Substitutions in an antibody Fv designed against a Desulfovibrio copper chaperone

The target was a copper chaperone from Desulfovibrio, one of a class of small proteins that carry copper ions to partner proteins.

Target sequence: MKKLNVTGMHCGRCKAAVEEAAGKVPGVRSPVADPAAGLLSYEESAPVDREELKKAIQDTGFDVE

The site spanned two helices and their neighbouring loops. It took in the target loop from T7 to C11, a helical face running from R13 to E20, the end of another helix at Q58 and D59, and the loop that followed, from T60 to E65. The binder was an antibody Fv, made of a heavy and a light variable domain.

Starting design: VH: QVQLVQSGAEVKKPGASVKVSCKAFGYTFTDHKIHWVRQAPGQGLEWVGWIRPKNGETNYAQKFQGRVTMTRDTSISTAYMELSRLRSDDTAVYYCARKNRYNLALDIWGQGTMVTVSS VL: DIQMTQSPSSVSASVGDRVTIACRASESIYVLLNWYQQRPGKAPQLLIYAADFLESGVPSRFSGSGSGTDFTLTINSLQPEDFATYYCQQAFRRSPTFGGGTKLEIK

Predicted complex (target, then binder):
Amino acid sequence: MKKLNVTGMHCGRCKAAVEEAAGKVPGVRSPVADPAAGLLSYEESAPVDREELKKAIQDTGFDVE
Amino acid sequence: QVQLVQSGAEVKKPGASVKVSCKAFGYTFTDHKIHWVRQAPGQGLEWVGWIRPKNGETNYAQKFQGRVTMTRDTSISTAYMELSRLRSDDTAVYYCARKNRYNLALDIWGQGTMVTVSS
Amino acid sequence: DIQMTQSPSSVSASVGDRVTIACRASESIYVLLNWYQQRPGKAPQLLIYAADFLESGVPSRFSGSGSGTDFTLTINSLQPEDFATYYCQQAFRRSPTFGGGTKLEIK
């Protein structure tokens, strides 16, 4: 289980946008965003390039800490 | 008490440059992006770009790429937008606005700066 | 860029009427849509964020709805001070885009 800090998720419906962006990154499985915690949790099916994941989320209006 | 205060109106000739300032009050300047949005007379809102004050990162609308430079001075909580090679269709009110990082909305707007480009 | 299409471009209504304004995105933006009010000669002001959350101080006669590509702003019991132009704006991408605006005129 890997975790990444993400800001800008105001409600449960906003989490879907983060989860979809993360899910497009090779090796990311089962991404789950938690708006209250400001966290994205995910499993790795292959080694994930963490910088690629950050950039995928930052291509949206959300920020990564 | 939270507010953005912009520099005064400018009149410029075609080919000149203009630099508009936007000073932040009442919040931590480095916590939120500053967006620039313009509005030509009688027209809608047009996004120009944003700056992240914490590190100086910018993102510009393609239309302005190569003509706009956004900077900031964190010691005085001030953002700047400079637009070069001005032409008459750059005549507009230029707004700065804070993007609240927690709800992703432009929640605080400056009063606007009229830039008039005429020969 | 995500294109935002507002309709109608203008509307004329009477005090007390219910008015709806539509905004459509060229691709899904989830619920990441904001609404702004701009009164003549003034800067825009945030009304609604994340499709249906009212900004502090916004009267409850304003409401938003929608997700994906289709969104609406509703003003119940229109008041004279609601004479303004309304803009939607997508907040899903790093580069936001605005709708073309809807001018609301009070009869």

All structures and binding effects described here were inferred by computation, and none was observed in an experiment. Residues are numbered sequentially along each chain, without an antibody numbering scheme, and binder residues are marked heavy or light.

In the starting model, the heavy chain met target G8 and G61 to D63. Light CDR-L1 and CDR-L2 lay mainly against the stretch from target H10 to E20, while CDR-L3 reached target A17 and D59 to G61. Each round made one substitution in the parent, meaning the best design up to that point, and was judged against it.

1. Heavy L104->N, in CDR-H3, was predicted to weaken binding. The leucine had rested against target G8, G61 and F62, where two glycines and an aromatic ring offered a surface suited to a nonpolar side chain. With asparagine, the Fv could not be placed reliably on the target, so there were no new contacts to examine. A polar amide was probably a poor replacement for that hydrophobic packing. The starting design remained the parent.

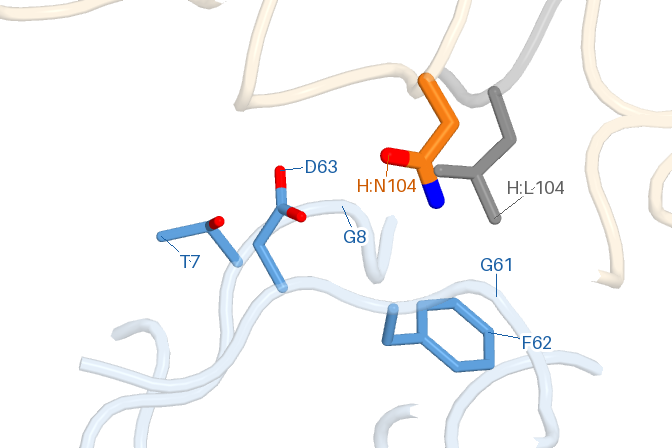
Heavy L104->N is shown with the old side chain in gray, the new one in orange, and target T7, G8, G61, F62 and D63 in blue. Here and below, any dashes link polar atoms that lie close in one sampled model; only those that persist from model to model count as bonds in the text.

2. Heavy R101->Y, also in CDR-H3, was far inferior by the score. The arginine had formed a main-chain hydrogen bond with the backbone of target G8, and the tyrosine variant gave no trustworthy model of the complex. Tyrosine can make the same backbone bond, so that contact alone did not explain the loss. A flexible, positive side chain may have suited the acidic surroundings of target D63 and E65 better than a neutral ring. Arginine was kept.

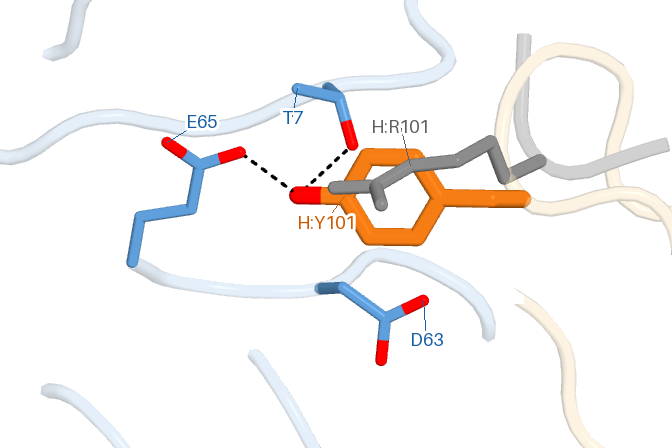
Heavy R101->Y is shown beside target T7, D63 and E65.

3. Light Y30->H, in CDR-L1, was predicted to stabilize the complex. The tyrosine had lain on target A16, A17 and E20 and formed a hydrogen bond with E20, and the histidine did all of the same. Nearby, light F92 lost its packing against target T60. The contacts gave no clear reason for the gain, although the smaller ring may have sat more comfortably on the helix while still reaching the glutamate. This variant became the parent.

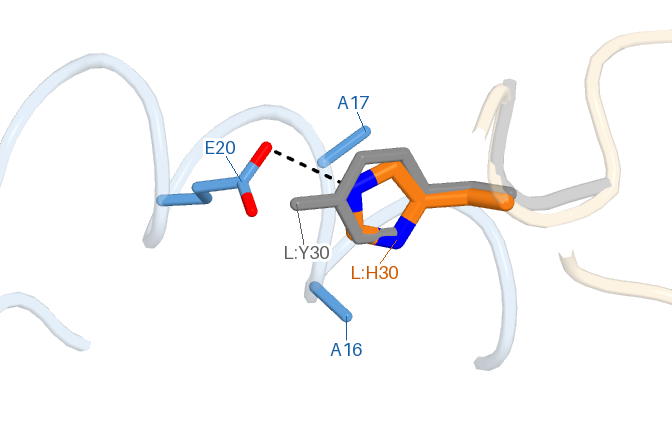
Light Y30->H is shown against target A16, A17 and E20.

4. With light R94->N, in CDR-L3, the design was superior by the score. The arginine had leaned on target D59 and shared a backbone hydrogen bond with it. Asparagine preserved both interactions and added a hydrogen bond to the backbone of target Q58 and a main-chain bond with target T60. The end of a helix exposes carbonyl groups, and a short amide plausibly matched them better than a long arginine that had made no salt bridge there. The substitution was carried forward together with light H30.

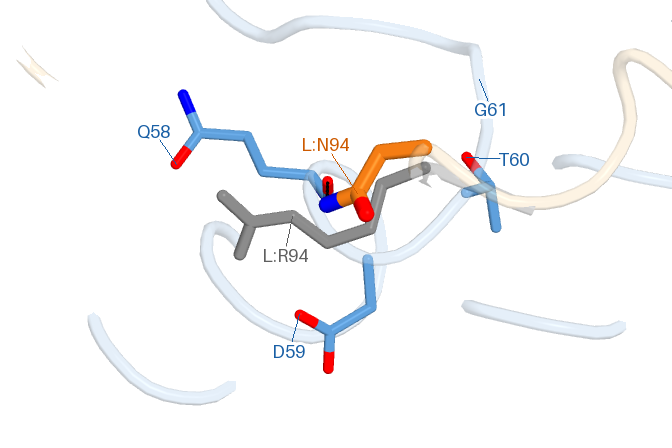
Light R94->N is shown with target Q58, D59, T60 and G61.

5. Light F92->L, in CDR-L3, left predicted binding essentially unchanged. The phenylalanine had touched target A17 while its main chain bonded to the backbone of target G61. Leucine kept the hydrogen bond and gave up the contact with A17, which suggested that the ring's packing contributed little on balance. The parent was retained.

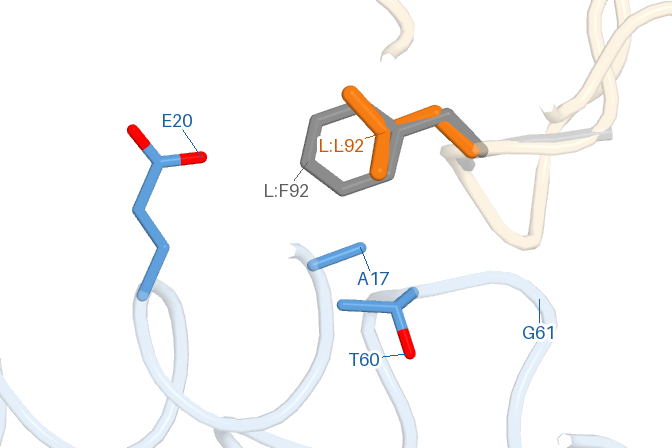
Light F92->L is shown among target A17, E20, T60 and G61.

6. At the same position, light F92->Y was about level with the parent by the score. Tyrosine maintained the contact with target A17 and the backbone bond with target G61, and it gained a hydrogen bond to target E20. The extra bond brought no evident benefit, perhaps because a hydroxyl and a carboxylate must both give up bonds to water in order to pair. The substitution was not adopted.

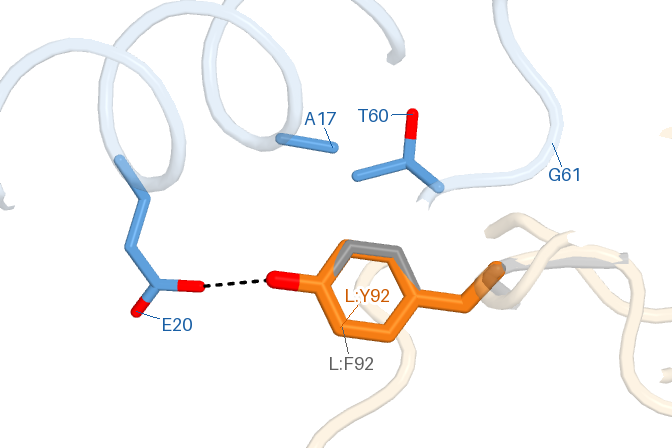
Light F92->Y is shown among target A17, E20, T60 and G61.

7. Heavy L104->I was predicted to destabilize the complex severely. Isoleucine still met target G8 and F62 but, unlike leucine, did not pack against G61. The effect spread to the light chain: light F92 lost its backbone bond with target G61 while gaining contact with T60, and light N94 lost its backbone bond with target T60. Since the two side chains are equal in size and similarly hydrophobic, shape was the likely cause. Branching closer to the main chain may have changed how the target loop sat between the two domains. Leucine stayed.

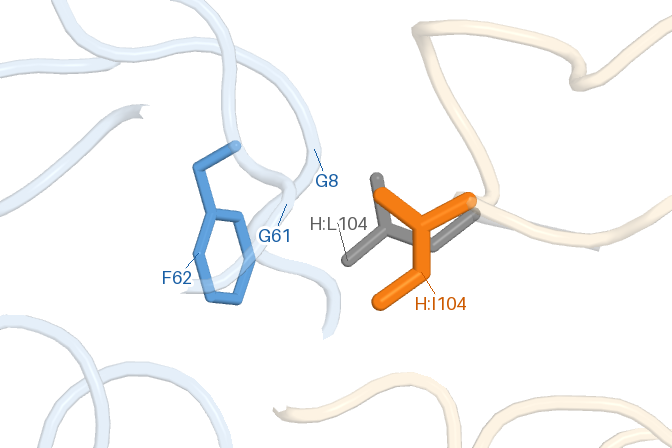
Heavy L104->I is shown next to target G8, G61 and F62.

8. Heavy L104->N, now made in the parent carrying light H30 and N94, was far inferior by the score. The leucine's packing on target G8, G61 and F62 gave way to a model with no dependable binding arrangement. The light-chain gains apparently could not compensate for a polar residue at this spot, and the parent stood.

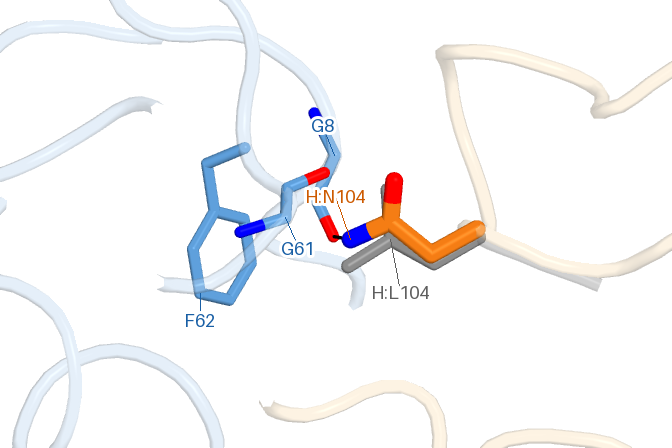
Heavy L104->N is shown next to target G8, G61 and F62.

9. Light R93->N, in CDR-L3, was predicted to weaken binding greatly. The arginine had only grazed target D59, T60 and G61, yet without it the position of the Fv on the target became uncertain. Such slight contacts did not account for so large an effect. The arginine may have supported the shape of the loop, whose residues on either side bonded to the target backbone, or supplied useful charge near target D59. It was left in place.

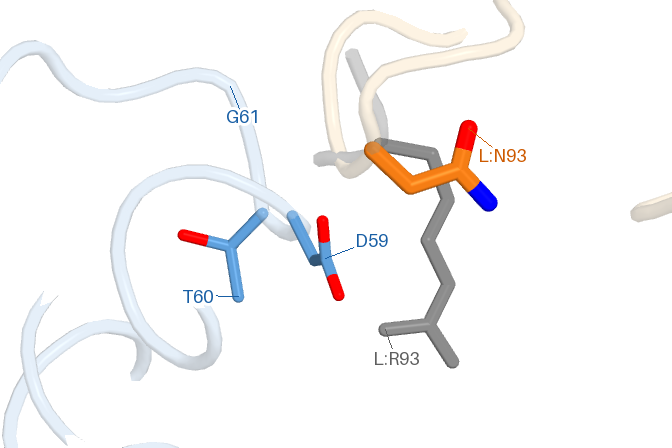
Light R93->N is shown alongside target D59, T60 and G61.

10. For light N94->I, the prediction was a strongly destabilized complex. The asparagine had formed hydrogen bonds with the backbone of target Q58, D59 and T60 and had rested against D59, whereas isoleucine yielded no reliable bound structure. Its side chain cannot form hydrogen bonds, and its branching may also have hindered the loop conformation needed for main-chain pairing. The parent kept asparagine.

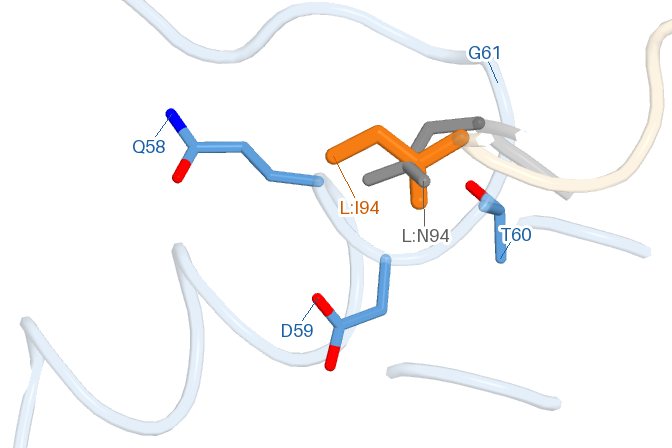
Light N94->I is shown with target Q58, D59, T60 and G61.

11. Heavy R52->Q, in CDR-H2, made no appreciable difference by the score. The arginine's salt bridge with target D63 disappeared, and glutamine found no lasting contact of its own. CDR-H3 adjusted, however: heavy R101 formed a salt bridge with target D63 while losing its backbone bond with target G8, and heavy Y102 settled against target T7. This exchange of partners may have offset the loss. With no gain to show, the variant was set aside.

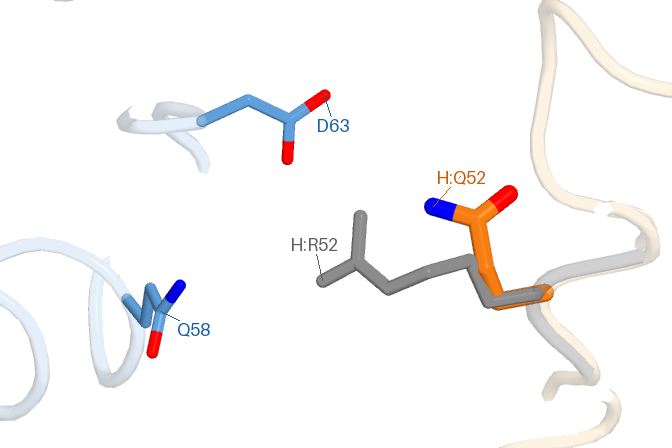
Heavy R52->Q is shown near target Q58 and D63.

12. Heavy R101->Q was inferior to the parent by the score. In this parent, the arginine made a salt bridge with target E65 as well as its backbone bond with target G8. Glutamine retained only the backbone bond. Together with the tyrosine result in round 2, this pointed to positive charge as the useful property of the side chain. Arginine was again retained.

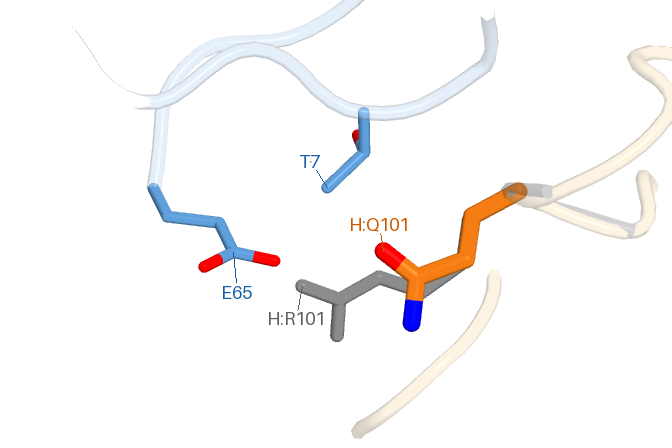
Heavy R101->Q is shown beside target T7 and E65.

13. Light F92->M was predicted to strengthen binding. Methionine had the same partners as phenylalanine, packing against target A17 and bonding through its main chain to target G61, so the contacts alone did not explain the improvement. One possibility was that a slender, flexible side chain reached A17, as leucine had not, while fitting more easily than either aromatic ring. Light M92 joined H30 and N94 in the new parent.

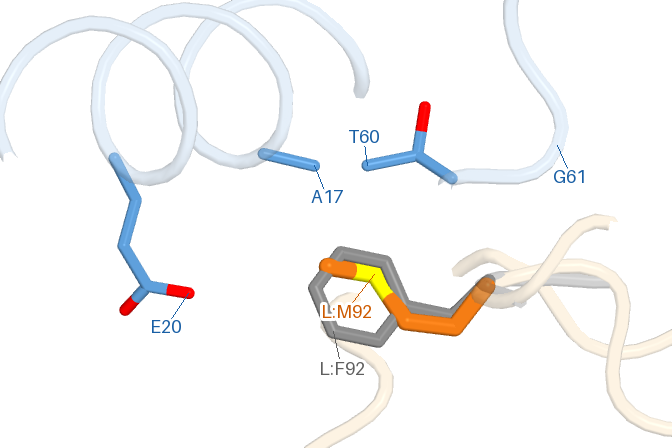
Light F92->M is shown among target A17, E20, T60 and G61.

14. Light V31->Q, in CDR-L1, gave a design that was far inferior by the score. Both valine and glutamine lay against target R13. Elsewhere, light F53 gained contact with target R13 and heavy K33 formed a salt bridge with target D63, while heavy R101 lost its salt bridge with target E65. These mixed changes did not clearly explain the size of the drop. A longer, polar side chain may have been harder to accommodate against the arginine than compact valine. The substitution was dropped.

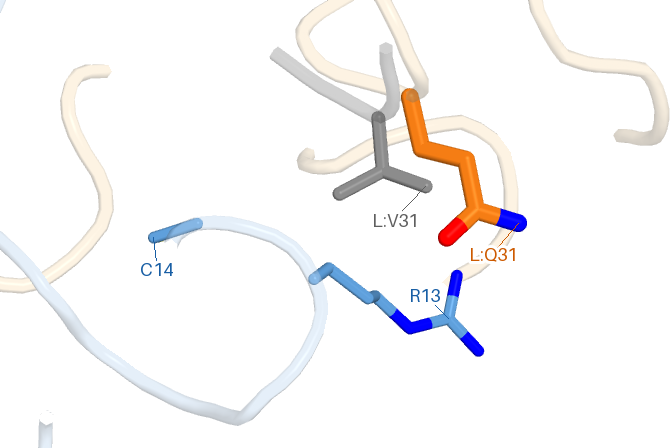
Light V31->Q is shown against target R13 and C14.

15. Heavy L104->N, made this time in the parent that included light M92, was predicted to weaken binding sharply. Here the asparagine could be placed, and it formed hydrogen bonds with the backbone of target G8 and G61 in place of the leucine's packing on G8, G61 and F62. Those bonds probably failed to repay the lost hydrophobic contact and the cost of removing an amide from water. The parent was unchanged.

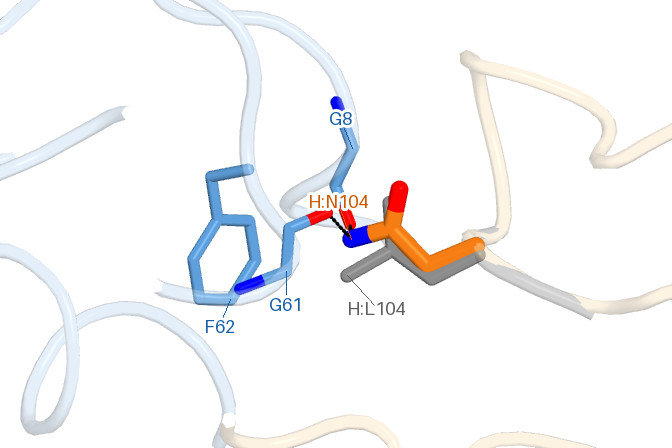
Heavy L104->N is shown with target G8, G61 and F62.

The best design overall came from round 13 and carried light Y30->H, R94->N and F92->M, with the heavy chain unaltered. It was far superior to the starting design by the score, and its interface was predicted with confidence.

Final design: VH: QVQLVQSGAEVKKPGASVKVSCKAFGYTFTDHKIHWVRQAPGQGLEWVGWIRPKNGETNYAQKFQGRVTMTRDTSISTAYMELSRLRSDDTAVYYCARKNRYNLALDIWGQGTMVTVSS VL: DIQMTQSPSSVSASVGDRVTIACRASESIHVLLNWYQQRPGKAPQLLIYAADFLESGVPSRFSGSGSGTDFTLTINSLQPEDFATYYCQQAMRNSPTFGGGTKLEIK

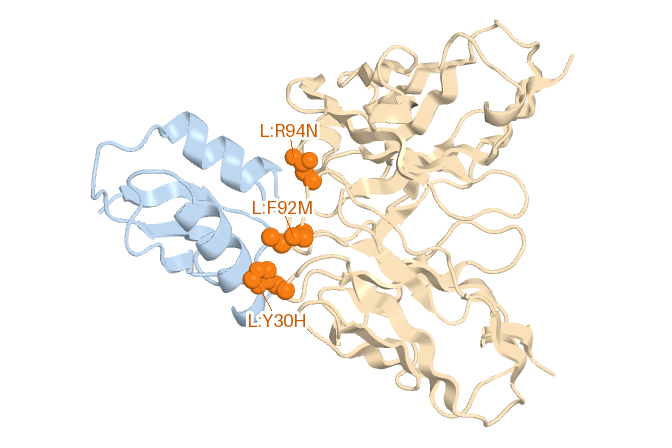
The whole final complex is shown with the target in pale blue, the binder in pale orange, and the side chains that differ from the start as orange spheres.

Taken together, the predictions favored a binder that fitted closely around the target backbone at G8 and from Q58 to F62. Heavy position 104 was best served by leucine, lying on target G8, G61 and F62. Light position 94 favored asparagine, a short polar residue that bonded to the backbone of target Q58 to T60. Light position 92 paired with the backbone of target G61 and tolerated several large side chains, with methionine preferred. On the target helix from R13 to E20, the preferences were histidine at light 30, hydrogen-bonded to E20, and a small nonpolar valine at light 31, against R13.

The predictions also favored arginine at heavy 101, where it paired with target E65, and at light 93, despite its scant direct contact. The salt bridge from heavy R52 to target D63 appeared more dispensable. Other contacts in the final model went untested: heavy K99 with the backbone of target G61, light L32 with target F62, light Y49 with target H10, light F53 with target H10 and C11, and light A50 and D52 with target R13.

The changes to avoid, by these predictions, were a polar or beta-branched residue at heavy 104, a branched hydrophobic one at light 94, a longer polar one at light 31, and neutral replacements for the arginines at heavy 101 and light 93. An added hydrogen bond was not enough by itself to improve predicted binding, particularly when it came at the expense of well-fitted nonpolar packing.